Substitutions in a nanobody designed against holo-[acyl-carrier-protein] synthase

The target was a bacterial holo-[acyl-carrier-protein] synthase.

Target sequence: MIVGLGIDVARVDRIEDYLNRFGDRFIARVCTESEQREAARYSHTKSKANHLAGRIAAKEAASKALGTGFSGGVSWKDFEIVRQAGGCPLLRATGVAAQKMSQRGVSNVVLSISHDGGIAAAVVVFEGE

Starting nanobody, numbered sequentially along the chain: QVQLQESGGGLVQAGGSLRLSCAASERFSSLYAMGWFRQAPGREREFLAQIVLSSGLEYYAESVKDRTTISRDNAKNTVYLEMNNLNADDTGIYFCAAAKRPGGLGSGDYAYWGQGTQVTVSS

Co-folded model of the target and the binder:
């Protein structure tokens, strides 16, 4: 049973601008420590921005699927996007987001991220049993 | 009746790692989720992590999210907890728990508990 759905798009050029202006402060605000280590593997700012745009779109989509946005104690770092072997993204939840998702009976998260034309798009589906 | 057996506790140096196992007496297909809690003396049981057994969806407590991993081995009916960079505040009894139905992440949402394993972090 679908208990939540979110979609978001992020412009890579805006993320690149944030990286140029704020550097690691921007990344530290929106990314978990694990995600920061992953982002650090990108040496070119444009490729890092493209990667982060996907992560940001996914977290925004997750907050919409939860119905909260980034309010009520739900923060960017409550969502962590992990890449499995083969490139499939997965979502882990912590903090207030985890509490709200568990209370809604969220038992699975389906996540897809796509990039084209300077845009990253993400869709998040929350499933319950 | 679901029986849970924890192992892997003991004395650990500060800065070291904790690796716990919990074997369930039932197949994971008969369970909804398994999780880990801990309890320091004089404190309430603290949620650490949950894994939903059908999907592998992982939930974590904020206080441990950056150094903790829950995982599972379906063939062995076993879940694992790995926690790194231990400090004295990590000392306590670590409990495995199981639920047969969806619920919250509190201790009251789990019907089945192991006996717990002591972890002591020394400097």
């Amino acid at each position: 049973m679908i208990v939540g759905l979110g979609i978001d798009v992020a412009r890579v050029d805006r993320i690149e601008d944030y990286l140029n202006r704020f550097g690691d402060r921007f990344i530290a605000r929106v990314c978990t420590e694990s995600e920061q280590r992953e982002a650090a593997r990108y040496s070119h700012t444009k490729s890092k921005a493209n990667h982060l745009a996907g992560r940001i779109a996914a977290k925004e989509a997750a907050s919409k699927a939860l119905g909260t946005g980034f309010s009520g104690g739900v923060s960017w770092k409550d969502f962590e996007i992990v890449r499995q072997a083969g490139g499939c993204p997965l979502l882990r939840a912590t903090g207030v987001a985890a509490q709200k998702m568990s209370q809604r009976g969220v038992s699975n998260v389906v996540l897809s991220i796509s990039h084209d034309g300077g845009i990253a798009a993400a869709v998040v589906v929350f499933e319950g049993e | 009746q679901v029986q849970l057996q924890e192992s892997g506790g003991g004395l650990v140096q500060a800065g070291g790692s904790l690796r716990l196992s919990c074997a369930a007496s039932e197949r994971f297909s008969s369970l909804y989720a398994m999780g880990w809690f801990r309890q320091a003396p004089g404190r309430e049981r603290e949620f650490l992590a949950q894994i939903v057994l059908s999907s592998g969806l992982e939930y974590y407590a904020e206080s441990v999210k950056d150094r903790t991993t829950i995982s599972r081995d379906n063939a062995k009916n076993t879940v694992y907890l790995e926690m790194n960079n231990l400090n004295a505040d990590d000392t306590g009894i670590y409990f495995c728990a199981a639920a047969k139905r969806p619920g919250g992440l509190g201790s009251g949402d789990y019907a089945y508990w192991g006996q717990g394993t002591q972890v002591t972090v020394s400097s």

All structures and binding outcomes described here were computed, and none was measured.

1. The binder with asparagine in place of Ser55 (CDR2) and glutamine in place of Gly103 (CDR3) was predicted to underperform the baseline, the starting design, by a wide margin. Ser55 had hydrogen-bonded to the backbone of target Ser107 and packed against Asn108, both in a strand. The backbone of Gly103 had bonded to Ser102 in a target helix. The variant had no reliable binding pose, and the loss could not be assigned to either substitution.

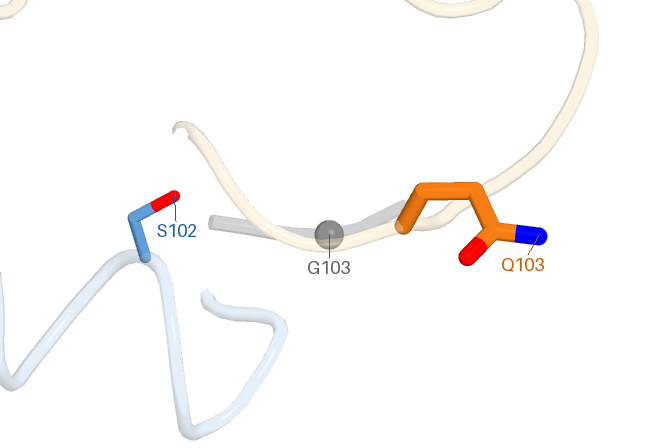
Glutamine (orange) in place of Gly103 (gray) near target Ser102 (blue), with the variant overlaid on the earlier pose. Here and below, any dashes link polar atoms that lie close in one sampled model; the text counts only contacts that most of the models share.

2. With isoleucine in place of Ser55 and aspartate in place of Leu105 (CDR3), the computed verdict was essentially no change in binding. The nanobody, however, adopted a different pose. Ile55 lay against target Tyr18, Phe22 and Phe26, an aromatic patch suited to a hydrophobic side chain, and its backbone bonded to Arg29. Whereas Leu105 had rested on target Ala98 and Ser102, Asp105 made no lasting contact. The tie therefore did not show that the original site tolerated these residues, and the baseline was kept.

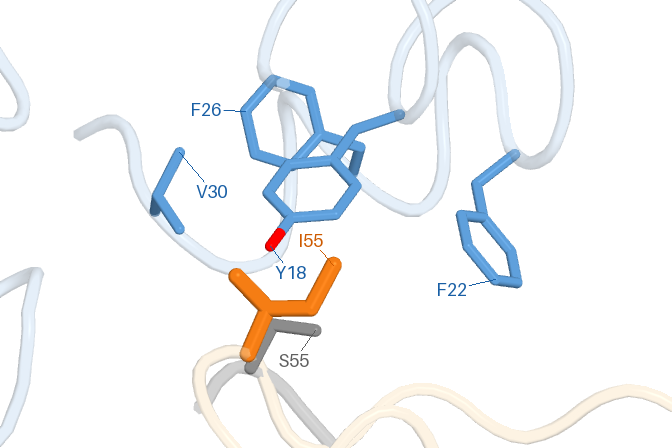
Isoleucine in place of Ser55 beside target Tyr18, Phe22, Phe26 and Val30, with the old binder overlaid on the new pose.

3. When isoleucine was put in place of Val52 and lysine in place of Ser54, both in CDR2, predicted recognition of the target improved. Ile52 packed on target Ser107, as valine had. Ser54 had lacked a steady partner, while Lys54 grazed Glu129, the target's last residue. Binder Pro102 also gained contact with Glu129, and Tyr60 lost its packing on target Arg92. A positive charge near the acidic chain end may have helped, although no salt bridge appeared and neither substitution was tested alone. This variant became the baseline.

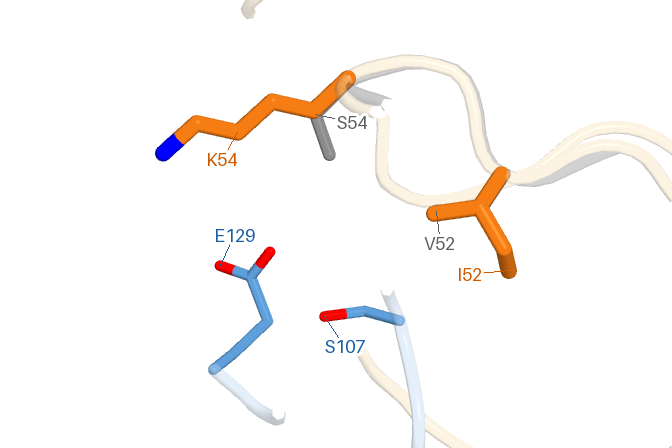
Isoleucine in place of Val52 and lysine in place of Ser54, with target Ser107 and Glu129.

4. For valine in place of Leu57 (CDR2) and glycine in place of Pro102 (CDR3), the predicted outcome was a large loss of affinity. Leu57 had spanned target Val106, Ser107, Asn108 and Val109, and Pro102 had touched Glu129. No dependable pose remained. The shorter valine may have failed to cover that stretch, or glycine may have loosened a loop that proline had stiffened.

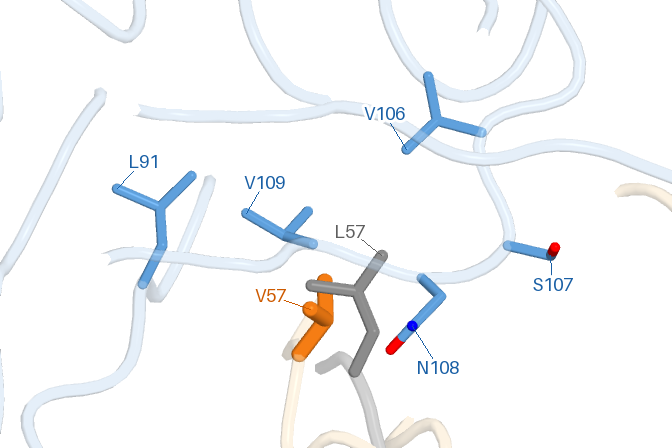
Valine in place of Leu57, with target Leu91 and Val106 through Val109.

5. Versus the baseline, the variant with histidine in place of Tyr59 (CDR2) and tyrosine in place of Gly104 (CDR3) was predicted to be a much weaker binder. Tyr59 had packed against target Ala93, Ala98 and Met101 and hydrogen-bonded to the backbone of Val106, while Gly104 had only brushed Ser102. The complex could not be modelled with confidence. Histidine probably lacked the reach to both pack and bond as tyrosine had, and a ring at 104 may have crowded the helix.

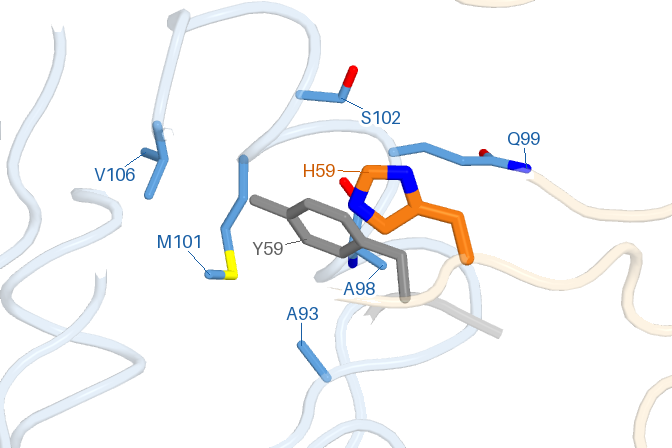
Histidine in place of Tyr59, with target Ala93, Ala98, Gln99, Met101, Ser102 and Val106.

6. Modelling arginine in place of Ser55 and isoleucine in place of Leu105 suggested far poorer binding. With no credible pose, neither the bond from Ser55 to target Ser107 nor the packing of Leu105 on Ala98 and Ser102 had a clear replacement. Arginine may have been too long for a close approach to the backbone, and isoleucine, which branches nearer the main chain than leucine, may have fitted the helix less well.

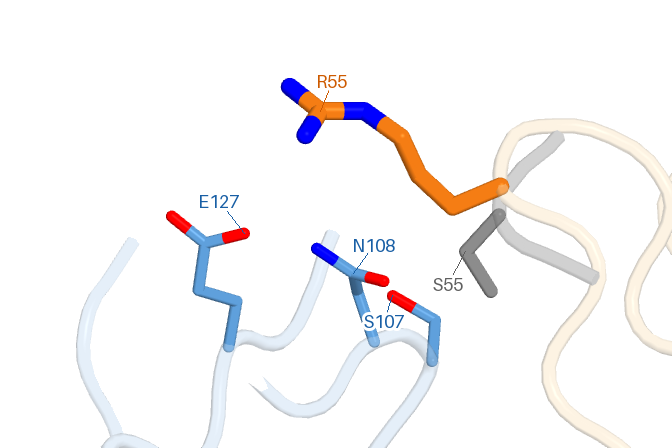
Arginine in place of Ser55, with target Ser107, Asn108 and Glu127.

7. The binder with serine in place of Gly104 and asparagine in place of Leu105 was predicted to fall far short of the baseline, and its placement was uncertain. Gly104 had made only marginal contact with target Ser102, whereas Leu105 had covered both Ala98 and Ser102. A polar amide was plausibly a poor partner for the alanine methyl group, though the loop may also have needed glycine's conformational freedom.

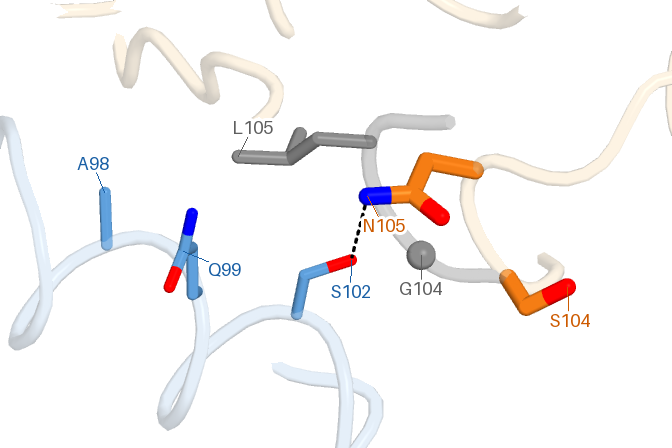
Serine in place of Gly104 and asparagine in place of Leu105, with target Ala98, Gln99 and Ser102.

8. Once serine was introduced in place of Tyr59 and isoleucine in place of Leu105, the computed verdict was severe impairment, with no settled pose. Both original residues had packed on target Ala98. Serine kept a hydroxyl but lacked the ring that had carried it to the Val106 backbone and covered Ala93 and Met101. Ile105 had also been present in variant 6, so the loss could not be attributed to serine alone.

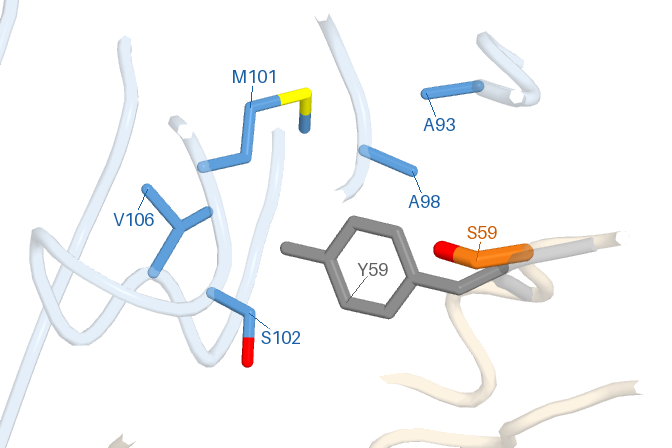
Serine in place of Tyr59, with target Ala93, Ala98, Met101, Ser102 and Val106.

9. With histidine in place of Tyr32 (CDR1) and asparagine in place of Leu57, predicted recognition deteriorated sharply. Tyr32 had packed on target Ser107 and Glu129, and Leu57 on Val106 through Val109, so both substitutions affected the contacts around Ser107. No convincing pose emerged. Asparagine is close to leucine in size but polar, which suggested that hydrophobicity might matter at 57, although the smaller ring at 32 could also have been responsible.

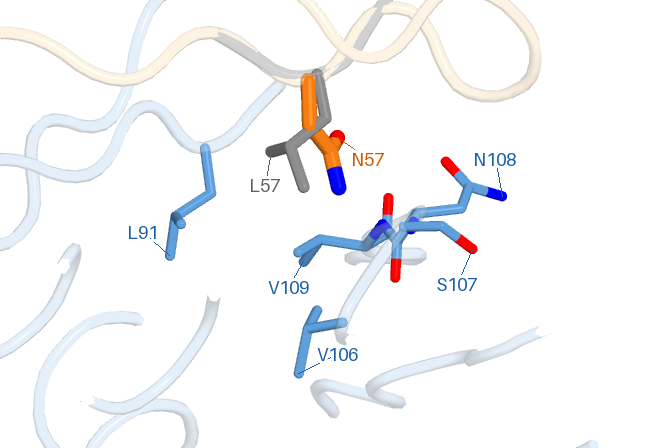
Asparagine in place of Leu57, overlaid on the earlier pose, with target Leu91 and Val106 through Val109.

10. For leucine in place of Phe28 (CDR1) and valine in place of Ile52, the predicted outcome was a loss of affinity. Neither residue at 28 contacted the target consistently, and both residues at 52 packed on Ser107. Elsewhere, binder Glu62 gained contact with target Gly95, while Gly103 lost its backbone bond to Ser102. That lost bond may have contributed, but the contacts at the substituted positions did not explain the decline.

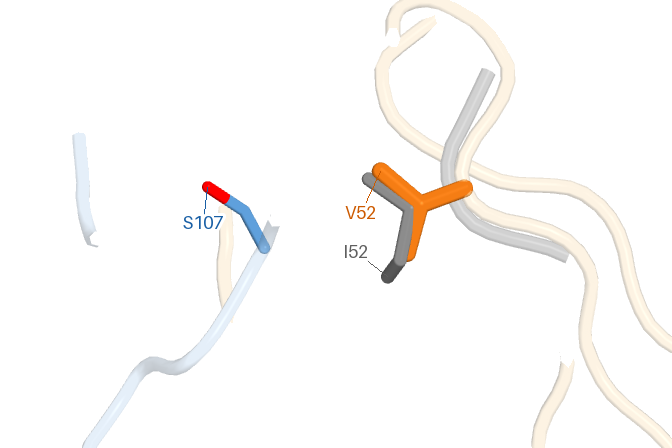
Valine in place of Ile52, with target Ser107.

11. Compared with the baseline, the variant with leucine in place of Glu58 (CDR2) and arginine in place of Tyr59 was expected to bind much more weakly. Glu58 had formed a salt bridge with target Arg92 and a backbone-to-backbone bond with Ala93. Leucine removed that charge pairing, while arginine brought a flexible, charged chain to the largely nonpolar surface of Ala93, Ala98 and Met101. Either could have accounted for the lack of a trustworthy pose.

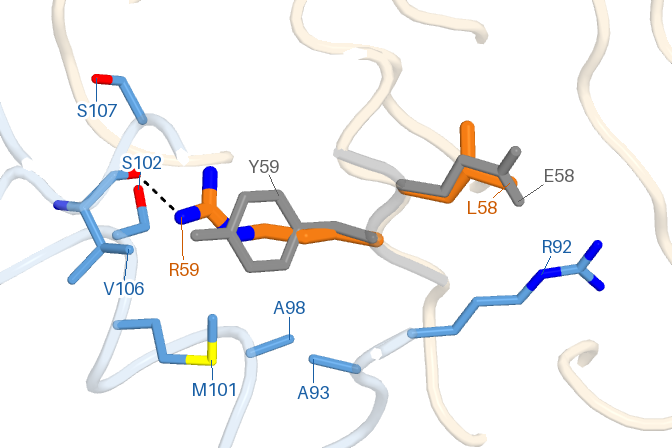
Leucine in place of Glu58 and arginine in place of Tyr59, with target Arg92, Ala93, Ala98, Met101, Ser102, Val106 and Ser107.

12. Modelling threonine in place of Ile52 and proline in place of Glu58 suggested better binding. Thr52 still packed on target Ser107. Pro58, with neither a charge nor a backbone NH, gave up the bonds to Arg92 and Ala93 and made no steady contact. Binder Tyr59 also lost its packing on Ala93, and Tyr60 its bond to Ala93 and packing on Thr94. In exchange, framework residues Lys65 and Asp66 formed salt bridges with target Glu80 and Arg92, respectively, and Lys54 packed on Glu129. These gains apparently outweighed the losses, making Glu58 dispensable in this context. Both substitutions were carried into the new baseline.

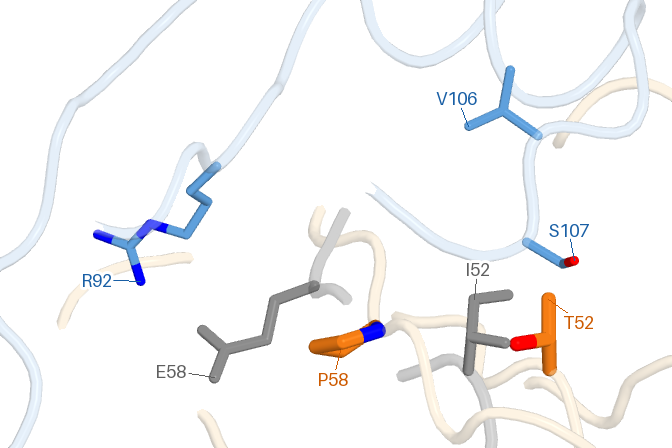
Threonine in place of Ile52 and proline in place of Glu58, with target Arg92, Val106 and Ser107.

13. The binder with asparagine in place of Leu57 and glutamate in place of Gly103 was predicted to underperform the baseline greatly, and it could not be placed reliably. Leu57 had been packing on target Val106, Ser107 and Val109, and Gly103 had bonded through its backbone to Ser102. As in variant 9, a polar residue at 57 accompanied a large loss, but an effect of the added negative charge could not be excluded.

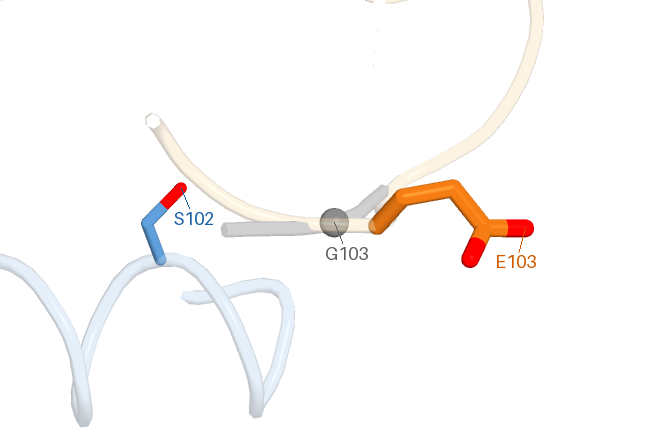
Glutamate in place of Gly103 near target Ser102, with the variant overlaid on the earlier pose.

14. With asparagine in place of Tyr32 and methionine in place of Leu105, the computed verdict was major impairment. In this baseline, Tyr32 bonded to the backbone of target Gly105 and packed on Ser107 and Glu129. Leu105 lay against Ala98, Gln99 and Ser102, with a backbone bond to Gln99. The variant yielded no well-defined pose. Asparagine was probably too short to stand in for tyrosine, and flexible methionine may not have reproduced leucine's fit.

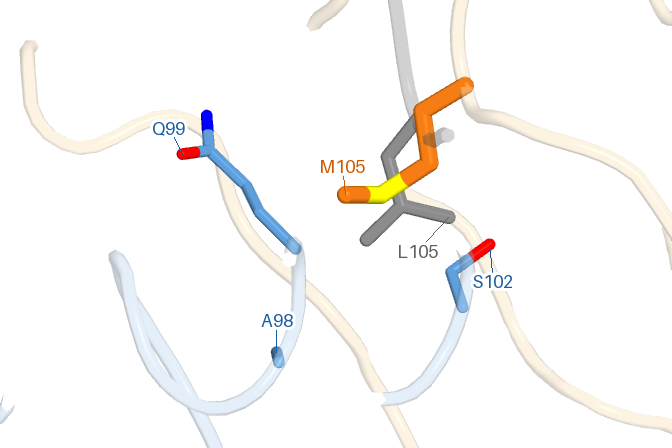
Methionine in place of Leu105, with target Ala98, Gln99 and Ser102.

15. When phenylalanine was put in place of Tyr32 and isoleucine in place of Thr52, predicted recognition deteriorated greatly. Both new residues still packed on target Ser107, but Phe32, lacking the hydroxyl, lost the bond to Gly105 as well as the contact with Glu129. Binder Gln50 gained a hydrogen bond to target Ser102, while Asp66 lost its salt bridge with Arg92 and lay near the like-charged Glu33. Because an earlier baseline had accommodated Ile52, the missing hydroxyl was the likelier cause, though it was not isolated.

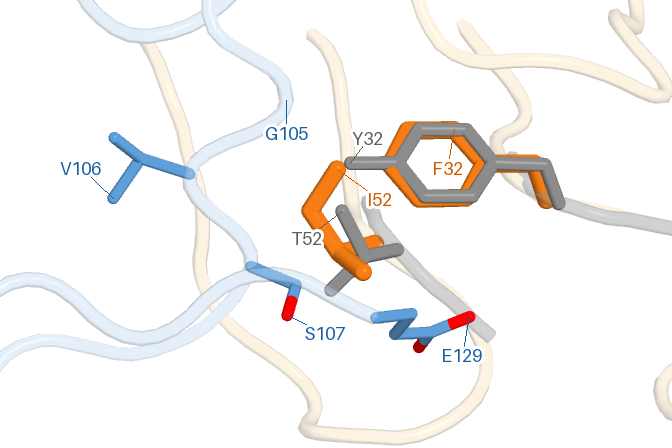
Phenylalanine in place of Tyr32 and isoleucine in place of Thr52, with target Gly105, Val106, Ser107 and Glu129.

16. For valine in place of Thr52 and arginine in place of Gly103, the predicted outcome was a gain of affinity. Val52 maintained the packing on target Ser107, and binder Ser55 now packed there too. Arg103 kept the backbone bond to Ser102 and added a backbone-to-backbone bond with Gln103. Both bonds used its main chain, so any benefit may have come from loop conformation more than from charge, and valine's share was unknown. This variant became the baseline.

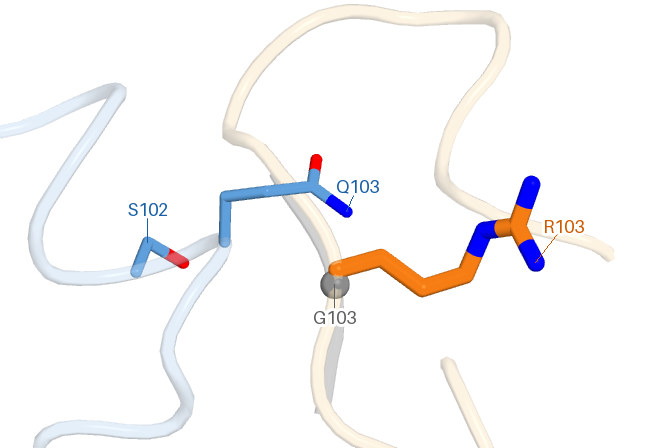
Arginine in place of Gly103, with target Ser102 and Gln103.

17. Versus the baseline, the variant with tyrosine in place of both Leu57 and Arg103 was predicted to be a far weaker binder. Leu57 had packed on target Val106 and Ser107, and Arg103 had held Ser102 and Gln103 through its backbone. No pose could be assigned with confidence. An aromatic ring may have been too bulky at 57 or may have disturbed the CDR3 loop at 103, and the baseline was retained.

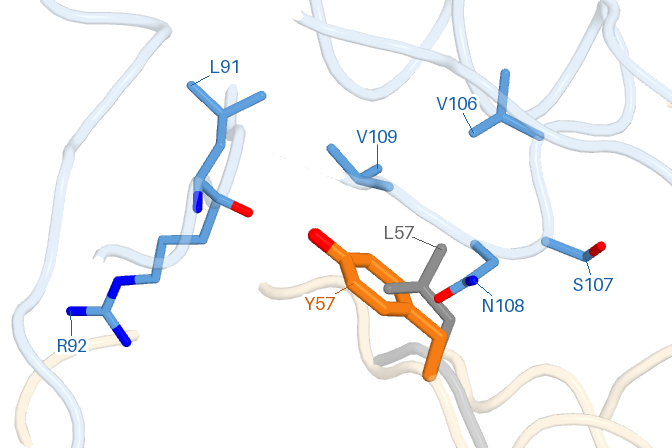
Tyrosine in place of Leu57, overlaid on the earlier pose, with target Leu91, Arg92 and Val106 through Val109.

Variant 16 was the best design overall, with a confidently modelled interface and far better predicted binding than the starting nanobody. It carried lysine in place of Ser54, proline in place of Glu58 and arginine in place of Gly103, while position 52 had returned to valine.

Final sequence: QVQLQESGGGLVQAGGSLRLSCAASERFSSLYAMGWFRQAPGREREFLAQIVLKSGLPYYAESVKDRTTISRDNAKNTVYLEMNNLNADDTGIYFCAAAKRPRGLGSGDYAYWGQGTQVTVSS

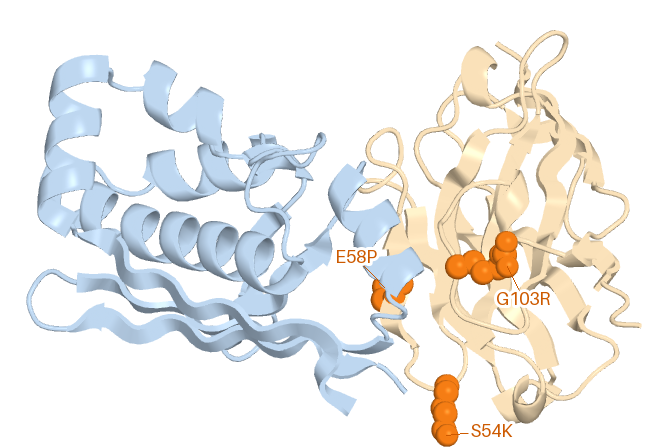
The final complex, with the target in pale blue, the binder in pale orange and the side chains that differ from the start as orange spheres.

Every variant combined two substitutions, so preferences at single positions remained inferences. Around target Val106 and Ser107, the predictions favored a small hydrogen-bonding serine at binder position 55, a hydrophobic leucine at 57, and a tyrosine at 59 that could bond to the Val106 backbone while covering Ala98 and Met101. Valine, isoleucine and threonine each served at 52. Against the target helix from Ala98 to Gln103, they favored leucine at 105 and a CDR3 backbone able to hydrogen-bond, as it did with Pro102, Arg103 and Gly104. At the edges, they favored Tyr32 and Lys54 beside target Glu129, and complementary charges in binder Lys65 and Asp66 opposite target Glu80 and Arg92, an arrangement that appeared together with Pro58.

The predictions argued against removing the ring or hydroxyl of Tyr32, replacing Tyr59, or making position 57 shorter, polar or aromatic. They also disfavored replacing Ser55, Gly104 or Leu105, even conservatively, and introducing glutamine, glutamate or tyrosine at 103. The only variant that altered Ser55 and Leu105 without a predicted loss did so in a different pose.